Editing a minibinder against flagellar protein FliT

The target is the flagellar protein FliT from Pseudothermotoga.

Target sequence: MKEIFEIEKQIDSLIEQHEYEKILNLLFQREKLIKNLSSIDKKIAQILVEADKVRIDKIKSHMAQIQQNALQTKNAESAIKLYRYISDSKGTRLDEKM

Starting binder: MPSPKEIIIEFLARRLRLAVAEKRVYIAKENGDENADELEEYYEEQKEDFGDLDDEVIEEIIDELDDQ

Predicted starting complex, target first:
């Protein structure tokens, strides 16, 4: 039981660091420990299940945020390219044809 | 037939793993990683193996555990 609690703390830390491949290793270790339990108390089951639900919601939230950020970066890059093209064309051509 | 304890253990073993596997596919596709197809295959296998245990059903299963 104590070992499961230590793994629980590490999982939460790795979620905040976005280290999802390391989380898979911890989940494999946690599975072995939980399967070796002879019984599970109702209160403990509620705590562990609720913690995993919170973690799942947090992970889903991070996926939505990453998708939004990537779209914003791509749009900003396109606007910057267009602005540079327009600025170079306008300033250079008009000044030279005097 | 699986007992309430066995159903809870299966949920704790697989549900979060499924969400993490999905996230890894998403990141690999966004980064253009060469292993994205491999990670997606793993995710689809985990999704199929886990089946359809609803998050709300697990709360009902926990309530069926004996009170002391």
């Amino acid at each position: 039981m104590k070992e499961i609690f230590e793994i629980e703390k590490q999982i939460d830390s790795l979620i905040e660091q976005h280290e999802y491949e390391k989380i898979l290793n911890l989940l494999f270790q946690r599975e072995k420990l939980i399967k070796n339990l002879s019984s599970i108390d109702k209160k403990i089951a509620q705590i562990l299940v609720e913690a995993d639900k919170v973690r799942i919601d947090k992970i889903k939230s991070h996926m939505a945020q990453i998708q939004q950020n990537a779209l914003q970066t791509k749009n900003a890059e396109s606007a910057i390219k267009l602005y540079r093209y327009i600025s170079d064309s306008k300033g250079t051509r008009l000044d030279e044809k005097m | 037939m699986p007992s309430p304890k066995e159903i809870i253990i299966e949920f704790l073993a697989r549900r979060l793993r499924l969400a993490v596997a999905e996230k890894r596919v998403y990141i690999a596709k966004e980064n253009g990683d060469e292993n994205a197809d491999e990670l997606e295959e793993y995710y689809e296998e985990q999704k199929e193996d886990f089946g359809d245990l609803d998050d709300e059903v697990i709360e009902e299963i926990i309530d069926e555990l004996d009170d002391q």

All structures and binding effects here are predictions, computed from modelled interfaces rather than measured.

1. What do K23->S in the binder's first helix and I58->A in its third do together? The candidate ranks level with the starting design, which remains the baseline. S23 keeps the target's Y20 and M63 but no longer reaches I59, and A58 only grazes the target's V49. Neither long side chain appears essential here.

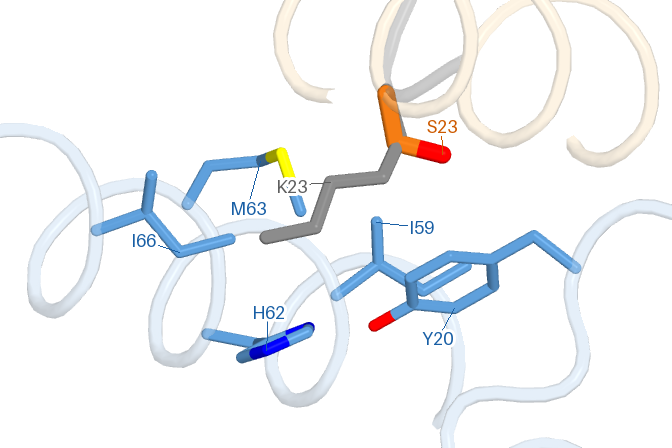
K23->S beside the target's Y20, I59, H62, M63 and I66, with the old side chain gray, the new one orange and target residues blue. Dashes in these pictures mark polar contacts in a single prediction; the text follows the consensus of the predictions, so the two can differ.

2. How do K5->E and R24->Y, both in the first helix, fare? The calculation has no real preference, so the baseline stays. The pose shifts, and E5 rests against the target's S39 and I40, whereas K5 hydrogen-bonded to the backbone of L37 and S38. Y24 loses the target's Y20 and only brushes E21 and L24.

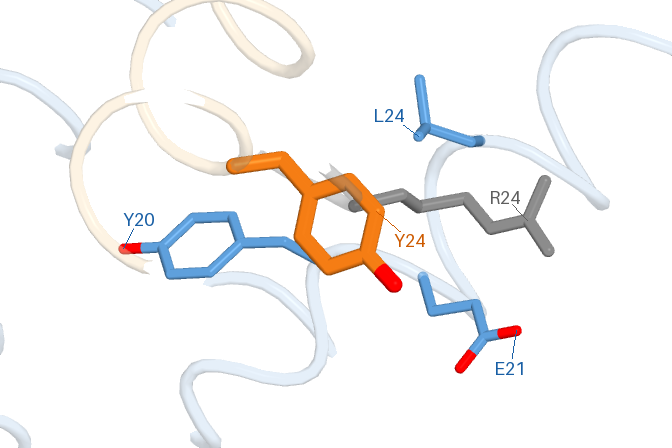
R24->Y near the target's Y20, E21 and L24.

3. What follows from L12->Q in the first helix and D67->E in the tail? The candidate ranks far worse. L12 lay against the target's I34, L48 and V49, with a backbone hydrogen bond to R30; Q12 keeps only V49 and adds D52. Binder position 67 has no lasting contact either way, so the likelier cause is glutamine's withdrawal from this hydrophobic patch.

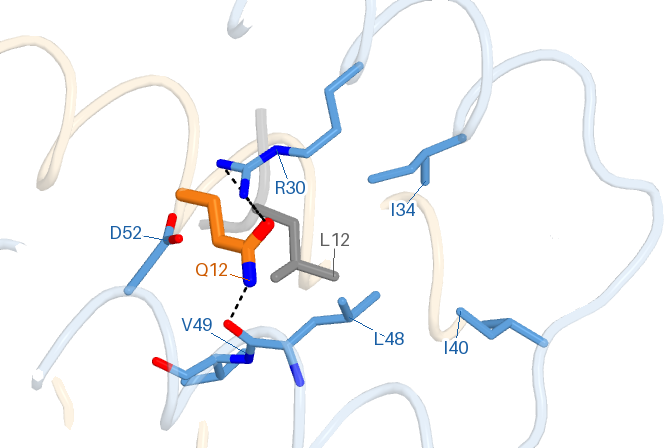
L12->Q among the target's R30, I34, I40, L48, V49 and D52.

4. What about L12->H with R15->N, one turn along? This pair is strongly disfavored by the calculation. H12 meets the target's V49 and K53 but, like glutamine, gives up R30, I34 and L48. N15 escapes arginine's like-charge approach to the target's K60, yet scarcely reaches I56. The binder's K5 also loses its hydrogen bonds, suggesting that this end of the helix sits less snugly.

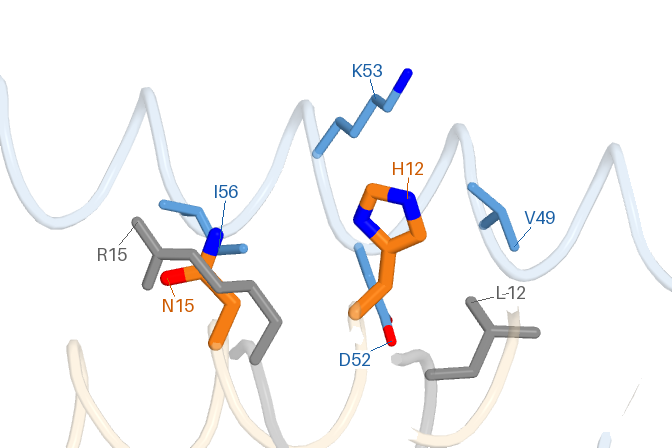
L12->H and R15->N with the target's V49, D52, K53 and I56, the old binder laid onto the new pose.

5. How do R15->L and I27->V in the first helix compare with the baseline? They are computed to be unfavorable. L15 still lies on the target's I56 and removes the like charge near K60, which looks helpful on paper. However, the shorter V27 leaves the target's Y20 for a faint touch on I66, and the binder's L12 loses I34. The lost packing may outweigh any electrostatic relief.

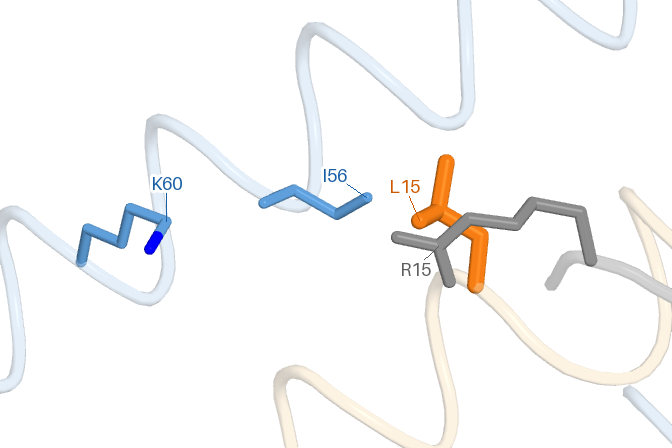
R15->L next to the target's I56 and K60.

6. What happens with K5->R and K23->I? The candidate is predicted to bind much more tightly and becomes the baseline. R5 keeps the hydrogen bond to the target's L37 backbone, trading the one to S38 for packing on I40. I23 retains the target's Y20, I59 and M63 and adds H62 and I66, while the binder's A19 and E30 pick up I59 and I66, respectively. A branched hydrocarbon plausibly suits this largely nonpolar surface better than lysine, though either edit may contribute.

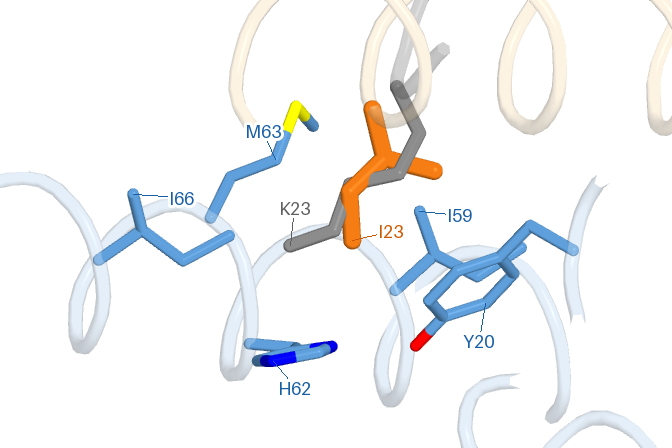
K23->I among the target's Y20, I59, H62, M63 and I66.

7. Where do E30->A in the first helix and I58->Y in the third lead? The design ranks worse. A30 nearly loses the target's I66, and Y58, despite its bulk, finds only the V49 that isoleucine already covered. The binder's I8 and L12 lose the target's A45 and I34, so the ring may disturb neighboring packing, though the shortened side chain at 30 could matter too.

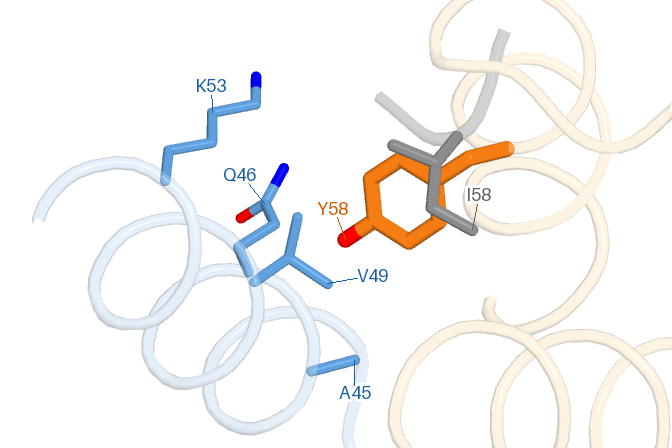
I58->Y beside the target's A45, Q46, V49 and K53.

8. What is the effect of L12->M with R15->I? Binding is predicted to be weaker. M12 reproduces leucine's contacts, and I15 stays on the target's I56 without the like charge near K60, so these local contacts do not explain the result. Farther off, the binder's R5 loses the target's I40, and I8 loses A45. Again, a candidate without R15 falls behind.

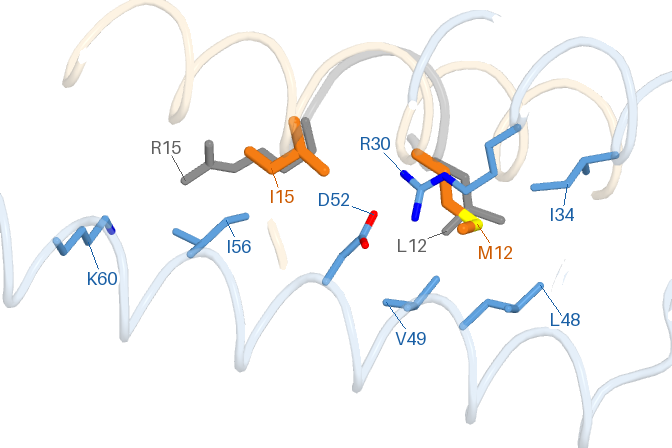
L12->M and R15->I with the target's R30, I34, L48, V49, D52, I56 and K60.

9. How does the first helix respond to R5->Q and R24->P? The result is computed to be highly unfavorable. Q5 moves its hydrogen bond from the target's L37 backbone to that of I40. P24 abandons the target's Y20, E21 and L24 and touches A79 instead. Proline lacks the backbone NH that a helix relies on, and distortion could explain why the binder's A19 and I23 also lose I59 and H62.

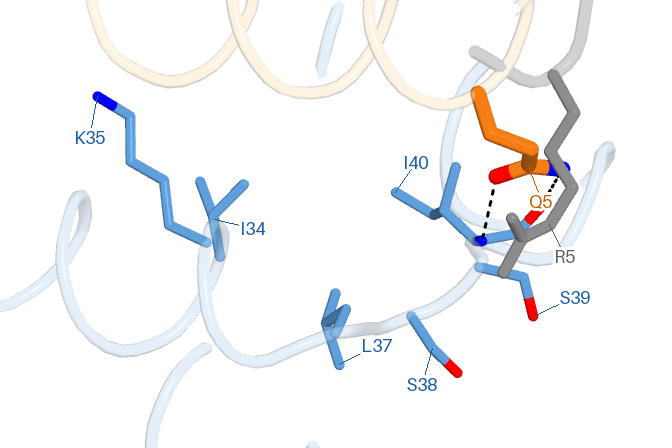
R5->Q near the target's I34, K35, L37, S38, S39 and I40.

10. What comes of E59->D in the third helix and D66->P in the tail? The calculation favors this candidate, and both edits enter the baseline. The shorter D59 keeps the salt bridge to the target's K53 without glutamate's like-charge approach to E50. Where D66 packed on the target's K42, P66 makes a backbone-to-backbone hydrogen bond, and the binder's D63 swaps its salt bridge to K42 for a backbone hydrogen bond. Less repulsion and a stiffer tail are both plausible explanations.

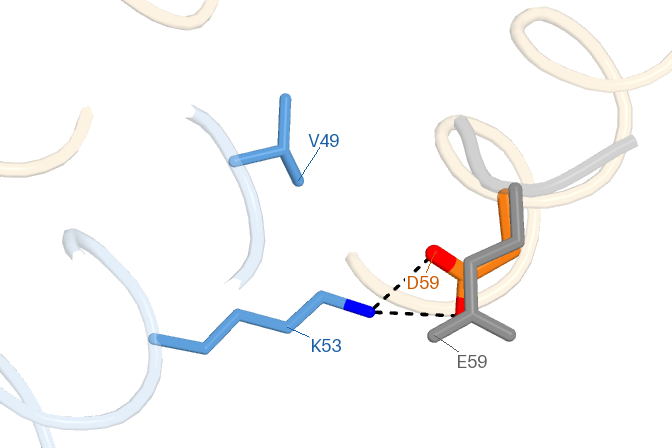
E59->D beside the target's V49 and K53.

11. What do L12->K and E30->Q bring? The ranking is essentially unchanged, and the baseline stays. K12 keeps the target's R30, I34 and L48, loses V49, and forms salt bridges with E8 and D52, though it comes near the positive R30 and R55. Q30 still rests on the target's I66. Lysine's hydrocarbon stem may stand in for leucine while its charged tip finds partners.

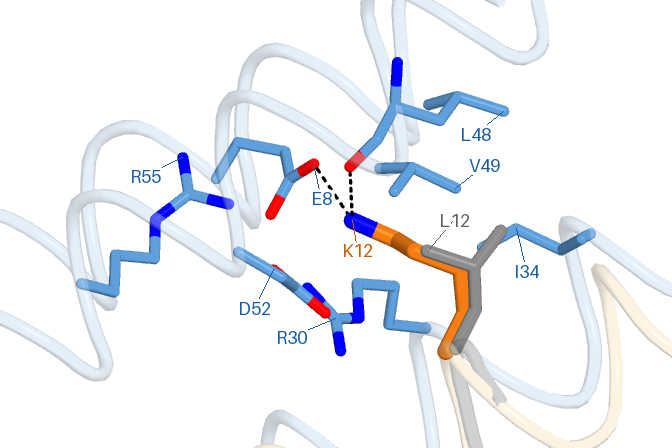
L12->K among the target's E8, R30, I34, L48, V49, D52 and R55.

12. And if L12->K is paired with A13->I? This candidate ranks far worse than the baseline. K12 makes the same contacts as in the previous candidate, and I13 meets the target's E31, as alanine did. Binder residues R5 and D55 lose hydrogen bonds to the target's K35 and K53. The comparison suggests that isoleucine's bulk fits poorly against E31, although the two candidates also differ at position 30.

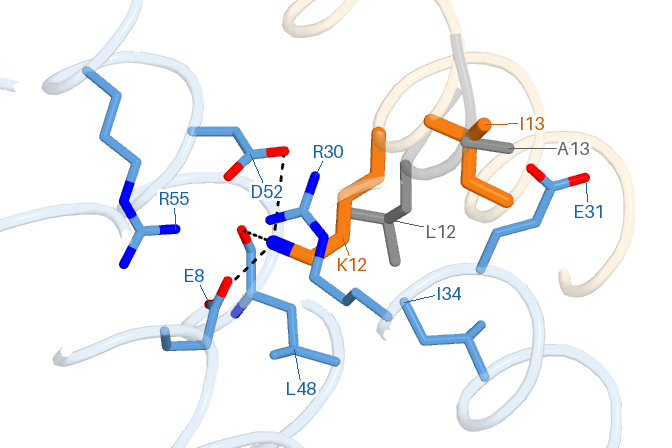
L12->K and A13->I with the target's E8, R30, E31, I34, L48, D52 and R55.

13. How do Y26->F in the first helix and I62->V in the third fare? They are computed to be roughly neutral and are not kept. F26 holds the target's M63 and Q67 and adds I66, so the hydroxyl seems dispensable. The smaller V62 keeps the target's A45 and Q46 but loses K42 and V49, perhaps offsetting that gain.

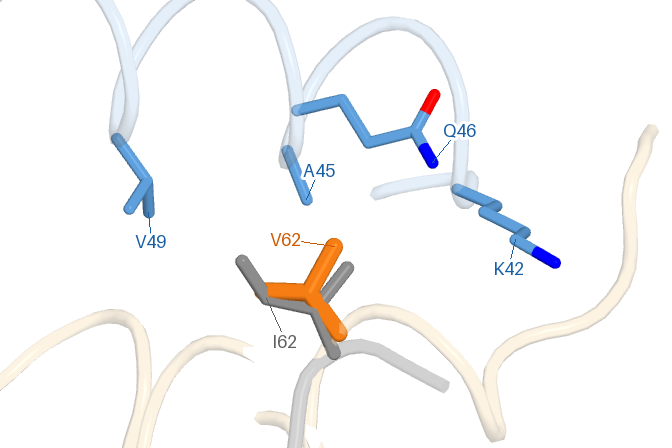
I62->V beside the target's K42, A45, Q46 and V49.

14. What about Y42->M in the second helix and L65->E in the tail? The pair is predicted to bind more weakly. Y42 rested on the target's L24, whereas M42 finds no stable partner. L65 packed against the target's D41 and K42; E65 hardly reaches K42 despite its opposite charge, and the binder's P66 loses its hydrogen bond there. Both positions seem to contribute through packing.

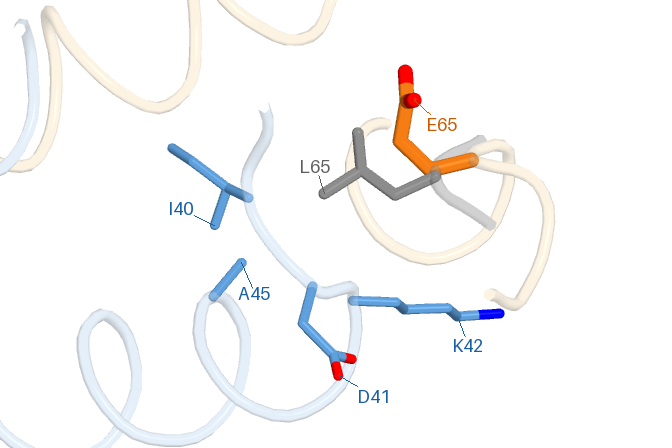
L65->E near the target's I40, D41, K42 and A45.

15. What results from L16->F and R24->K in the first helix? The candidate ranks about the same, leaving the baseline in place. F16 keeps the target's L27, D52 and R55 and also reaches I11, I15, I23, I56 and I59. K24 forms a salt bridge with the target's E21 but loses Y20. The hydrophobic groove evidently has room for a ring, yet the extra contacts bring no net predicted gain.

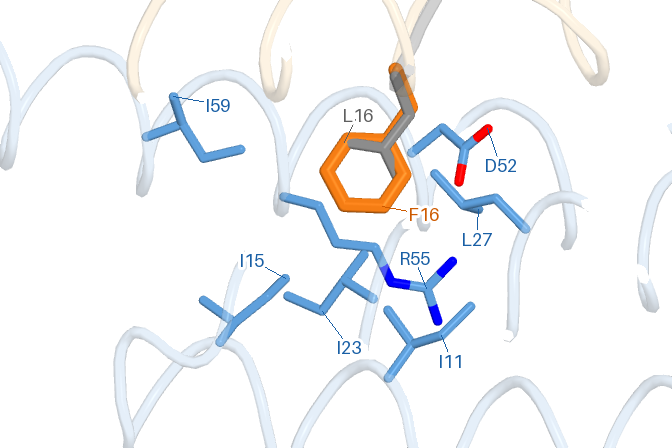
L16->F among the target's I11, I15, I23, L27, D52, R55 and I59.

16. What do R17->D and E22->H in the first helix do? They are heavily disfavored, and the binder adopts a different pose. R17 lay on the target's L27 and E22 on M63; now D17 just grazes I56 and H22 lies on L37. Aspartate may be repelled by the target's E31, with which R17 pairs in several models, but the rearrangement obscures each edit's role.

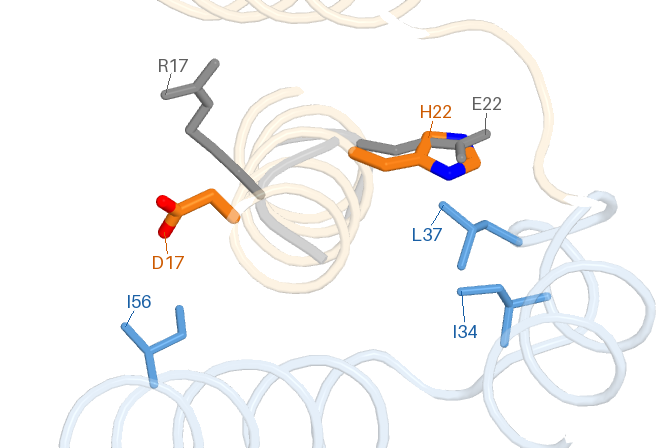
E22->H and R17->D with the target's I34, L37 and I56, the old binder laid onto the new pose.

The best design overall is candidate 10, which carries K5->R, K23->I, E59->D and D66->P. It ranks far better than the start, and its interface is predicted with confidence.

Final sequence: MPSPREIIIEFLARRLRLAVAEIRVYIAKENGDENADELEEYYEEQKEDFGDLDDEVIDEIIDELPDQ

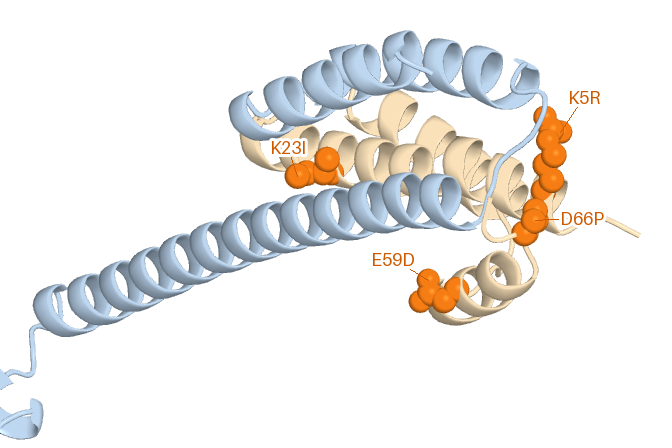
The whole final complex, with the target pale blue, the binder pale orange and side chains that differ from the start as orange spheres.

The predictions favor a first helix that lays nonpolar side chains along FliT's helices: L12 on the target's I34, L48 and V49, L16 or phenylalanine on L27, V20 on Y20, I23 and L24, and isoleucine at 23 on Y20, I59 and M63. Lysine can serve at binder position 12 in one pairing, with salt bridges to the target's acids. The best design also keeps a small residue at 13, arginines at 5, 15, 17 and 24, and an aromatic ring at 26. Beyond that helix, the predictions favor Y42 on the target's L24, aliphatic residues at 58 and 62 near V49, a short acid at 59 for K53, and L65 and P66 beside K42.

Because the edits came in pairs, the cautions are tentative. The predictions argue against glutamine or histidine at binder position 12, added bulk at 13 or 58, proline within the first helix, and acids at 17 or 65. They also show that gaining contacts or removing a like-charge pair does not by itself guarantee a better rank.